# Interface mutations in an antibody Fv directed at peptidase M15A

## The starting design

The starting design is an antibody Fv modelled against loops and helices of peptidase M15A from Synergistota. All structures and effects on binding described here are computed predictions, not measurements.

Target sequence: MPINDIRLSPHFKLKEFQCRCCGTVKIHPMLLEALERLRELWGNPIVITSGYRCANHNREVGGAKESRHMKGFAVDVVCIASEQARVSKLAREAGFDQAIPYGVRNFIHLGVWPKD

Starting Fv: VH: EVQLQESGPSLVKPSQTLSLTCSVTGDSVTSDLWSWIRKFPGNKLEYMGYISREGGTRYHPSLKSRISITRDTSKNQYYLQLNSVTTEDTATYYCASLDYDVWGAGTTVTVSS VL: DIVLTQSPATLSVTPGDSVSLSCRASQSDIKLLHWYQQKSHESPRLLIKYVKISMSGIPSRFSGSGSGTDFTLSINSVETEDFGMYFCQQDDMSPYTFGGGTKLEIK

A model of the two together, with the target as the first chain:
Amino acid sequence: MPINDIRLSPHFKLKEFQCRCCGTVKIHPMLLEALERLRELWGNPIVITSGYRCANHNREVGGAKESRHMKGFAVDVVCIASEQARVSKLAREAGFDQAIPYGVRNFIHLGVWPKD
Amino acid sequence: EVQLQESGPSLVKPSQTLSLTCSVTGDSVTSDLWSWIRKFPGNKLEYMGYISREGGTRYHPSLKSRISITRDTSKNQYYLQLNSVTTEDTATYYCASLDYDVWGAGTTVTVSS
Amino acid sequence: DIVLTQSPATLSVTPGDSVSLSCRASQSDIKLLHWYQQKSHESPRLLIKYVKISMSGIPSRFSGSGSGTDFTLSINSVETEDFGMYFCQQDDMSPYTFGGGTKLEIK
């Protein structure tokens, strides 16, 4: 049986956000809503390279001690360097307060900060 | 311009320990996930394991009892140790960073009496 | 573990033919699925990342597609330099795995 094979929204399933080392998952609704808005604004599929990270995996990949990935508040998404400026701008329109491009590695880190 | 180069013996006897070195240039051995991958005769690839930025390791479950991956930050190298080898361990061994898509040239190790 | 099953094991073609190489995953909705080429006496070379994103410098005749459990590497008009091994690889879930490979050879 596939773990986390649950559709959350028109474009995303829960498993797309799971920790790549252990399969556990956290995702805040605000992140999912912002990501759906970004998908609509961008008009192309969004591929998540990193969603939730457990403490062990976050440490392994050099993540910050208080990484939003560990709280279900962030995703890294595929984005080639030439598109990163435009996608970052759209991400802020979509409600992300973090949009950090990594041109050499072809991804953008996108984060939200829920007040609750 | 990260570069990786494997070194070590080309022949190892059964039951001995296979030890390989990967020399890293162009980046620090502490700045990425550094992997060992091997290719068997018959062109099958196996992801053996890695050493993380913090020095933690993760190994393929089938190798966990026999494998060790370590590093030496002063030499900017990381290492593979595979205990109790058999002829089934004959392969070309690669060090690699899959995130950067950088591979060493590979070193062929034959396990034979 | 996610098992990647590649078919066919060997594909014999004439330069100029167009071919499709299959990779089937044991779990659905794999997104982090990549394609490598390995020619004789060379290290693997990443061709396609994330199912369909071509790496810089890769000829346009290579393309990737697929979703769910079924993924395809297509080579439009095979050239003599394309003969060798092709592997799919996933890092969607640990342990990371490679497919068994397809040998593309001249016939």

Binder residues carry the prefix H: (heavy) or L: (light), and unprefixed residues belong to the target. Numbering is sequential along each chain.

CDR-H2 lies against Arg59, Glu60 and Val61, with H:Arg58 forming a salt bridge to Glu60. CDR-L3 and L:Leu32 gather around Arg20, while L:Asp29 pairs with Lys13. In CDR-L2, L:Tyr50 rests on Thr49 and Val78, and L:Ile53 meets Ile80.

## H:E54N, L:D91S and L:D92E

It seems that H:E54N, L:D91S and L:D92E, when placed in the starting design, favor predicted binding. The salt bridge and backbone hydrogen bond to Arg20 pass from L:Asp91 to L:Glu92, and H:Asn54 lies against Gly62, whereas the glutamate touched Arg59. H:Ser52 gains a hydrogen bond to the Glu60 backbone and L:Asp29 a salt bridge to Lys15, although H:Tyr50 loses its bond to Glu60 and L:Met93 leaves Cys22. No single mutation can be credited, and all three enter the working design, the best so far.

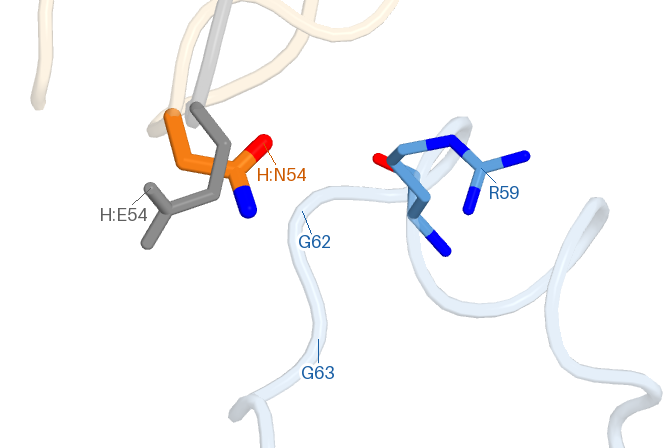
H:E54N is shown near Arg59, Gly62 and Gly63, with the old side chain overlaid in gray, the new in orange and target residues in blue. In every panel, a dashed line is a polar contact in that particular model; the text goes by what most predictions agree on, which may be fewer bonds.

## H:N54H and L:S28Y

For H:N54H with L:S28Y, the prediction is reduced binding. H:His54 still touches Gly62, and L:Tyr28 makes a backbone hydrogen bond to Lys15, which the serine only grazed. However, neighboring L:Asp29 loses its salt bridge to Lys15, which may outweigh its reduced repulsion from Asp5. Neither mutation is kept.

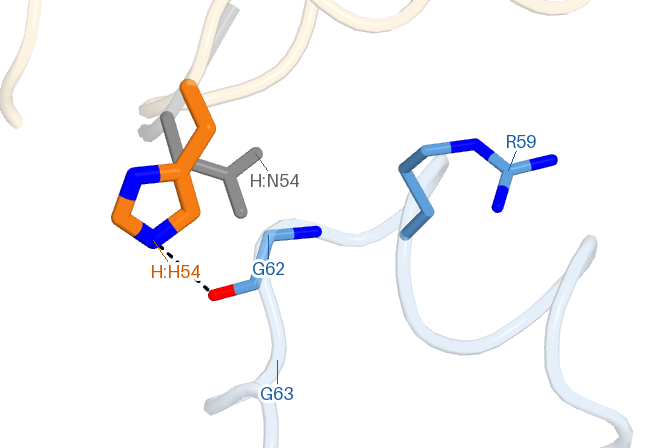
H:N54H is shown beside Arg59, Gly62 and Gly63.

## H:V29I and H:L98K

Predicted affinity after H:V29I and H:L98K is improved. Neither position contacts the target consistently, before or after, so the contacts do not explain the gain. An indirect effect on loop shape is possible. Both mutations are carried forward.

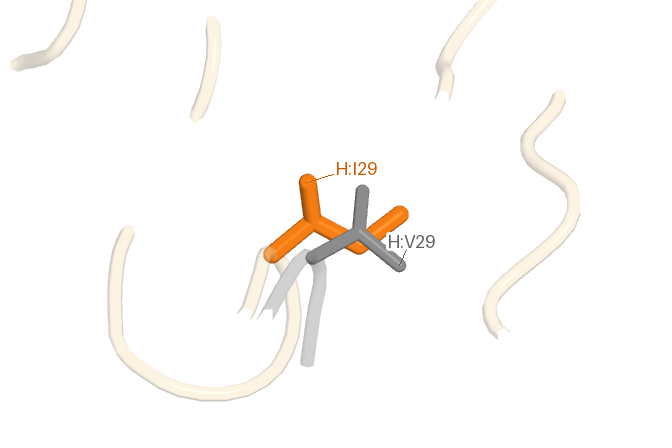
H:V29I is shown with no target residue close enough to draw.

## H:S52D, L:D29S and L:Y50F

Against the working design, H:S52D, L:D29S and L:Y50F are predicted to give a far poorer binder. The variant cannot be placed reliably on the target and is discarded. Judging from the old contacts, L:D29S removes the charge that paired with Lys13 and Lys15, while H:S52D puts an acid near Glu60, replacing a serine that bonded to the Gly62 backbone. L:Y50F removes a hydroxyl from the ring covering Thr49 and Val78. Their effects cannot be separated.

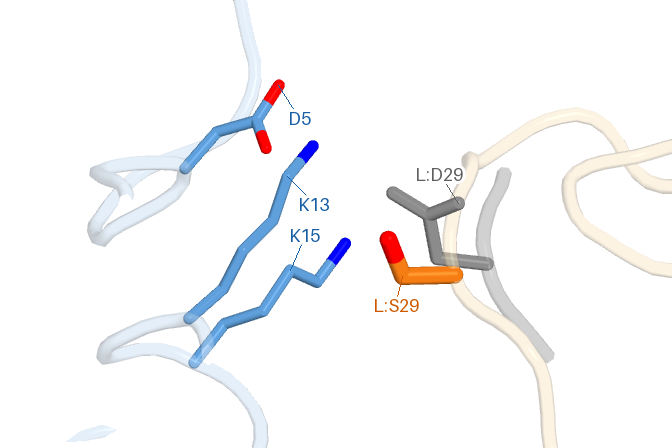
L:D29S is shown with Asp5, Lys13 and Lys15.

## H:D99E and L:L32Y

It seems that H:D99E and L:L32Y, placed in the working design, are strongly unfavorable to predicted binding. No dependable bound structure emerges. Previously, H:Asp99 formed a salt bridge with Arg105, and L:Leu32 fitted against Arg20 and Thr49. Both replacements are larger, so either might crowd its site. Neither is retained.

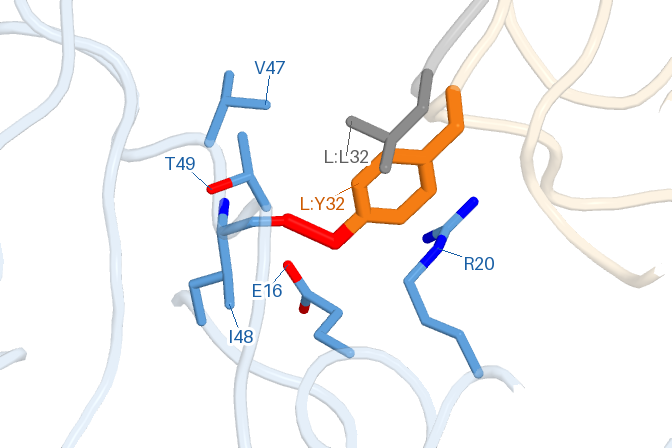
L:L32Y is shown with Glu16, Arg20, Val47, Ile48 and Thr49.

## H:Y50F, L:L32F and L:S91R

The prediction for H:Y50F, L:L32F and L:S91R is greatly reduced binding. The variant's placement is uncertain, so any explanation is tentative. L:Arg91 may repel Arg20, which the serine only brushed, and L:Phe32 may be too bulky for the leucine's site. H:Y50F also alters a side chain that touched Val61. The working design stands.

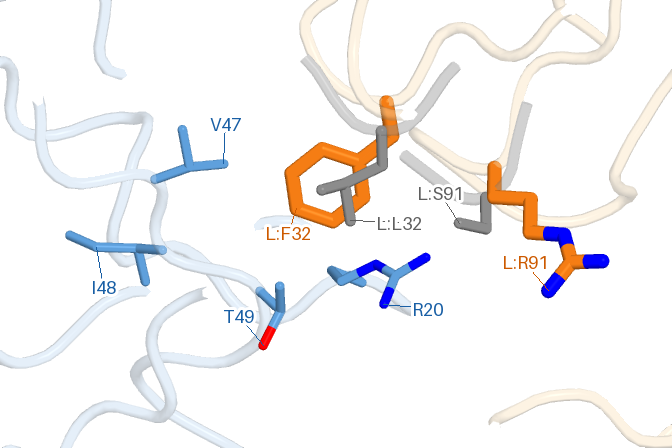
L:L32F and L:S91R are shown with Arg20, Val47, Ile48 and Thr49.

## L:E92Y

Modelled affinity after L:E92Y is essentially unchanged. The glutamate's salt bridge and backbone hydrogen bond to Arg20 disappear, as do some contacts elsewhere. The tyrosine instead lies against Arg20 and hydrogen-bonds to the Lys15 backbone, which apparently compensates. L:Glu92 stays.

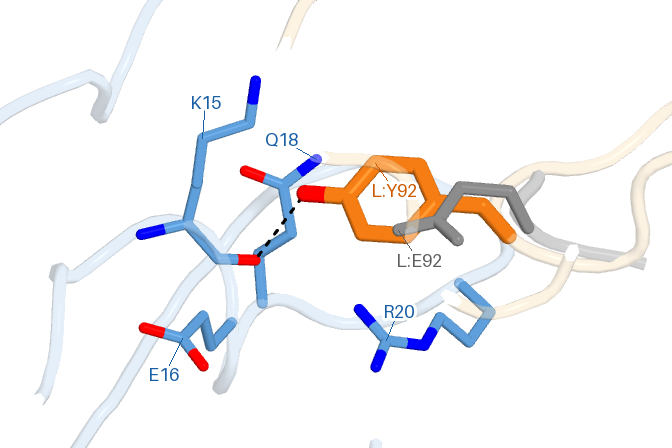
L:E92Y is shown with Lys15, Glu16, Gln18 and Arg20.

## H:D99Q, L:Y50F and L:S94R

Against the working design, H:D99Q, L:Y50F and L:S94R are predicted to leave a poorer binder. L:Phe50 preserves the packing on Thr49 and Val78. L:Arg94 keeps the backbone bond to Arg20, touches Cys21 and pairs with Glu60, although H:Arg58 stops packing against that glutamate. Neutral H:Gln99 forfeits the salt bridge to Arg105, a plausible but unisolated cause of the decline. The variant is dropped.

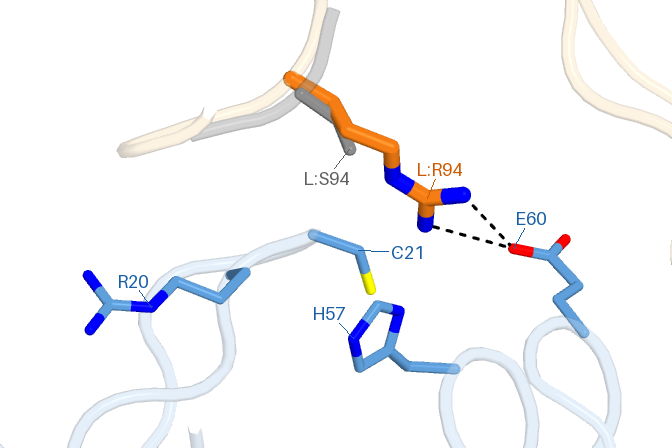
L:S94R is shown with Arg20, Cys21, His57 and Glu60.

## L:L32I

It seems that L:L32I, placed in the working design, is unfavorable to computed binding. Isoleucine keeps the contact with Thr49 but loses Arg20. Since the two side chains are isomers, shape probably matters here: leucine branches farther from the backbone and reaches both partners. L:Leu32 is retained.

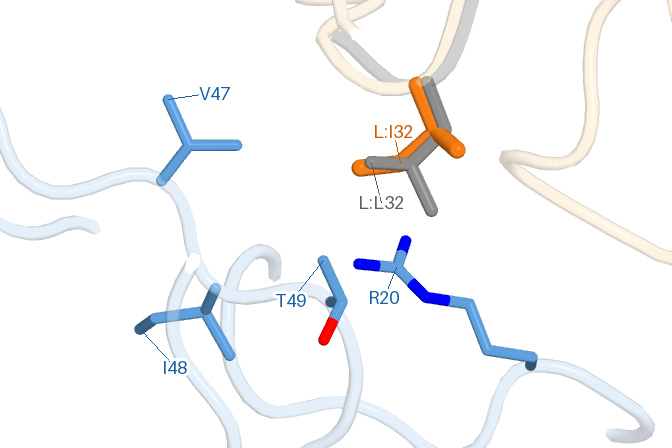
L:L32I is shown with Arg20, Val47, Ile48 and Thr49.

## L:I53L

For L:I53L, the prediction is enhanced binding. Both side chains touch Ile80, while H:Tyr50 loses contact with Val61 and H:Ser52 its bond to Gly62. Leucine may fit the nonpolar Ile80 more comfortably, although the contacts alone do not account for the gain. The mutation joins the working design.

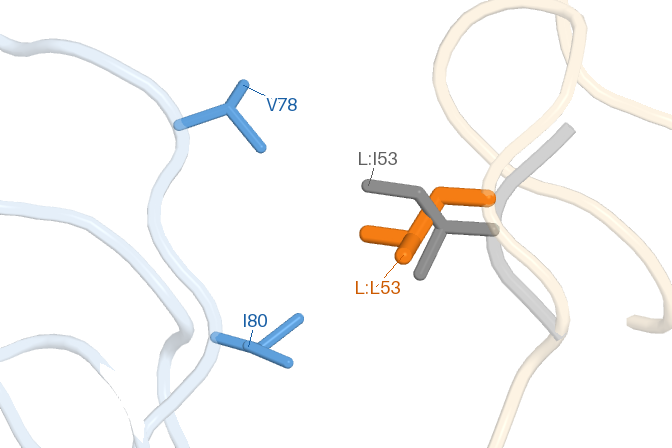
L:I53L is shown beside Val78 and Ile80.

## L:Y50L

Predicted affinity after L:Y50L is sharply reduced. Tyrosine spanned Thr49 and Val78, whereas leucine reaches only Val78, and L:Leu53 also loses Ile80. A broad aromatic ring probably helps seat CDR-L2 across this patch in a way that leucine cannot. The tyrosine stays.

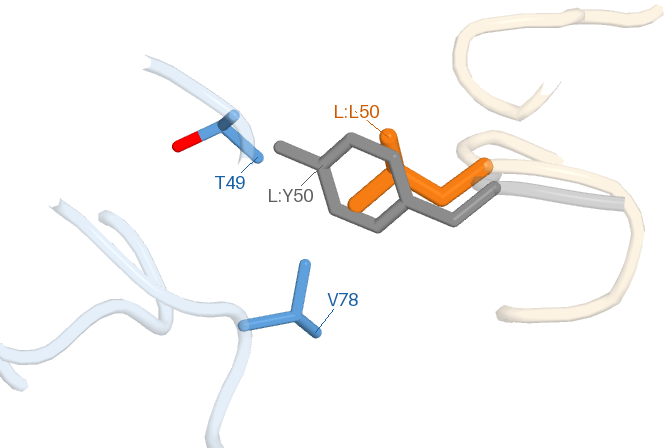
L:Y50L is shown beside Thr49 and Val78.

## H:T57V

Against the working design, H:T57V is predicted to leave binding about the same. Threonine and the similarly shaped valine both merely skim Glu60, suggesting that the hydroxyl contributes little. H:Arg58 loses contact with Cys21 at no evident cost. The mutation is not adopted.

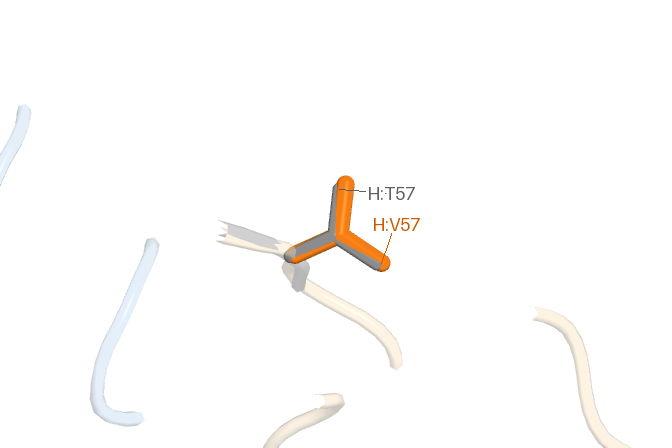
H:T57V is shown with no target residue near enough to include.

## H:L33Q

It seems that H:L33Q, placed in the working design, is of little consequence for predicted binding. Leucine touched Val61, whereas glutamine makes no persistent target contact, so this hydrophobic contact appears dispensable. H:Leu33 remains.

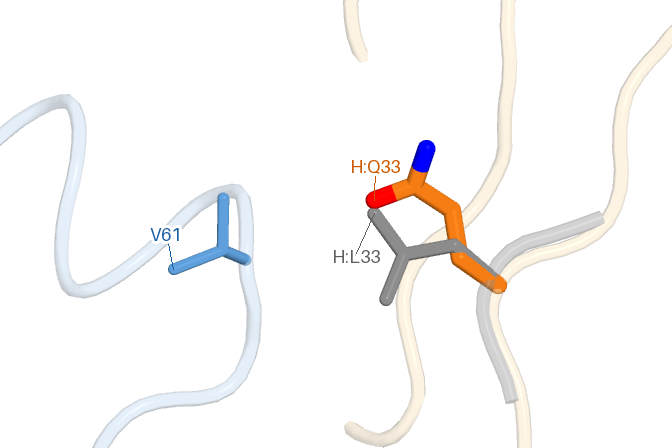
H:L33Q is shown beside Val61.

## H:I29V, H:N54E and L:E92D

For H:I29V, H:N54E and L:E92D, which all restore starting residues, the prediction is reduced binding. L:Asp92 keeps the bonds to Arg20, and H:Val29 remains off the interface. H:Glu54 only grazes Arg59 and Gly62, giving up the asparagine's closer fit to Gly62. Elsewhere, H:Ser52 gains packing against Glu60, but L:Lys31 loses its salt bridge to Glu16. Either loss could contribute, and the variant is set aside.

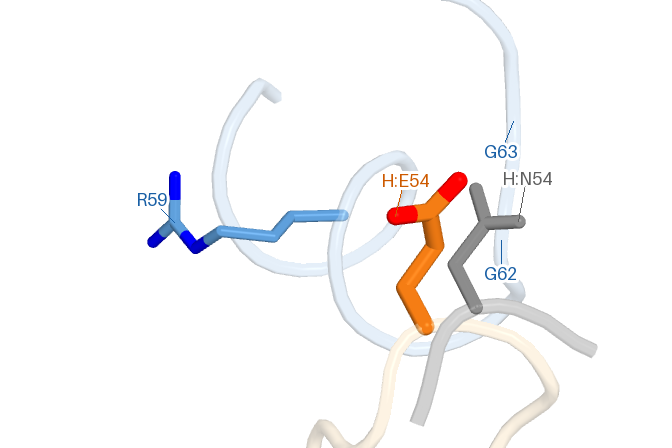
H:N54E is shown with Arg59, Gly62 and Gly63.

## H:S52R, L:L53I and L:S94E

Computed affinity after H:S52R, L:L53I and L:S94E is greatly reduced. H:Arg52 lies against Glu60 and Val61 but lacks the serine's hydrogen bond to the Glu60 backbone, and H:Leu33 leaves Val61. L:L53I undoes an earlier gain and here loses Ile80. L:Glu94 keeps the backbone bond to Arg20 and touches Cys21, but may bring negative charge near Glu60. Any of these could matter, and none is kept.

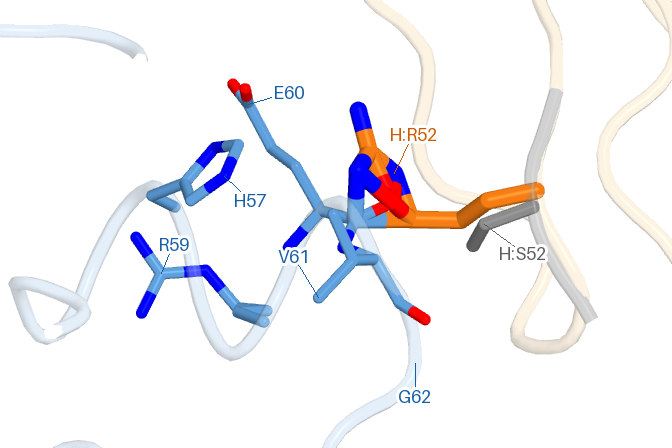
H:S52R is shown with His57, Arg59, Glu60, Val61 and Gly62.

## The final design

The best design overall carries H:V29I, H:E54N, H:L98K, L:I53L, L:D91S and L:D92E. It is predicted to bind far better than the starting design, and its interface is modelled with confidence.

Final Fv: VH: EVQLQESGPSLVKPSQTLSLTCSVTGDSITSDLWSWIRKFPGNKLEYMGYISRNGGTRYHPSLKSRISITRDTSKNQYYLQLNSVTTEDTATYYCASKDYDVWGAGTTVTVSS VL: DIVLTQSPATLSVTPGDSVSLSCRASQSDIKLLHWYQQKSHESPRLLIKYVKLSMSGIPSRFSGSGSGTDFTLSINSVETEDFGMYFCQQSEMSPYTFGGGTKLEIK

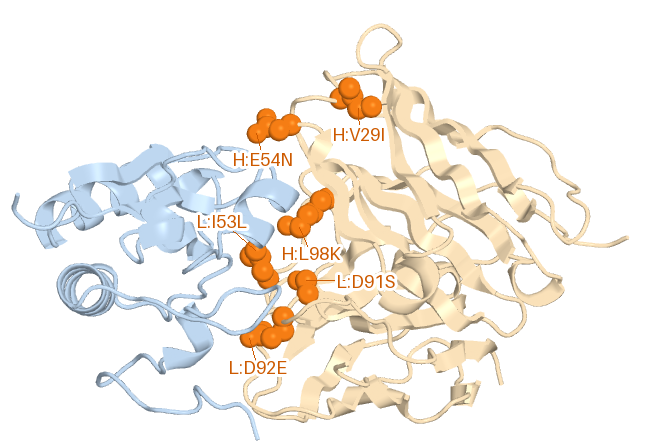
The final complex is shown with the target in pale blue, the binder in pale orange and the mutated side chains as orange spheres.

## What the target asks of a binder

The clearest preferences come from single mutations at nonpolar contacts. The predictions favor L:Leu32 against Arg20 and Thr49, the aromatic L:Tyr50 across Thr49 and Val78, and L:Leu53 against Ile80. They disfavor isoleucine at L:32 or L:53 and, especially, leucine at L:50.

The favored interface also matches charges: L:Asp29 with Lys13 and Lys15, L:Lys31 with Glu16, H:Arg58 with Glu60, and H:Asp99 with Arg105, although none is tested alone. Arg20 bonds to the L:94 backbone and accepts glutamate or tyrosine at L:92 about equally. The small polar H:Ser52 and H:Asn54 appear to suit the stretch from Glu60 to Gly62, while H:33 and H:57 tolerate the substitutions tried.

On the less certain evidence of combined mutations, the predictions favor avoiding aromatic rings at L:32, arginine at L:91, charged residues at H:52, and removal of the acids at L:29 and H:99.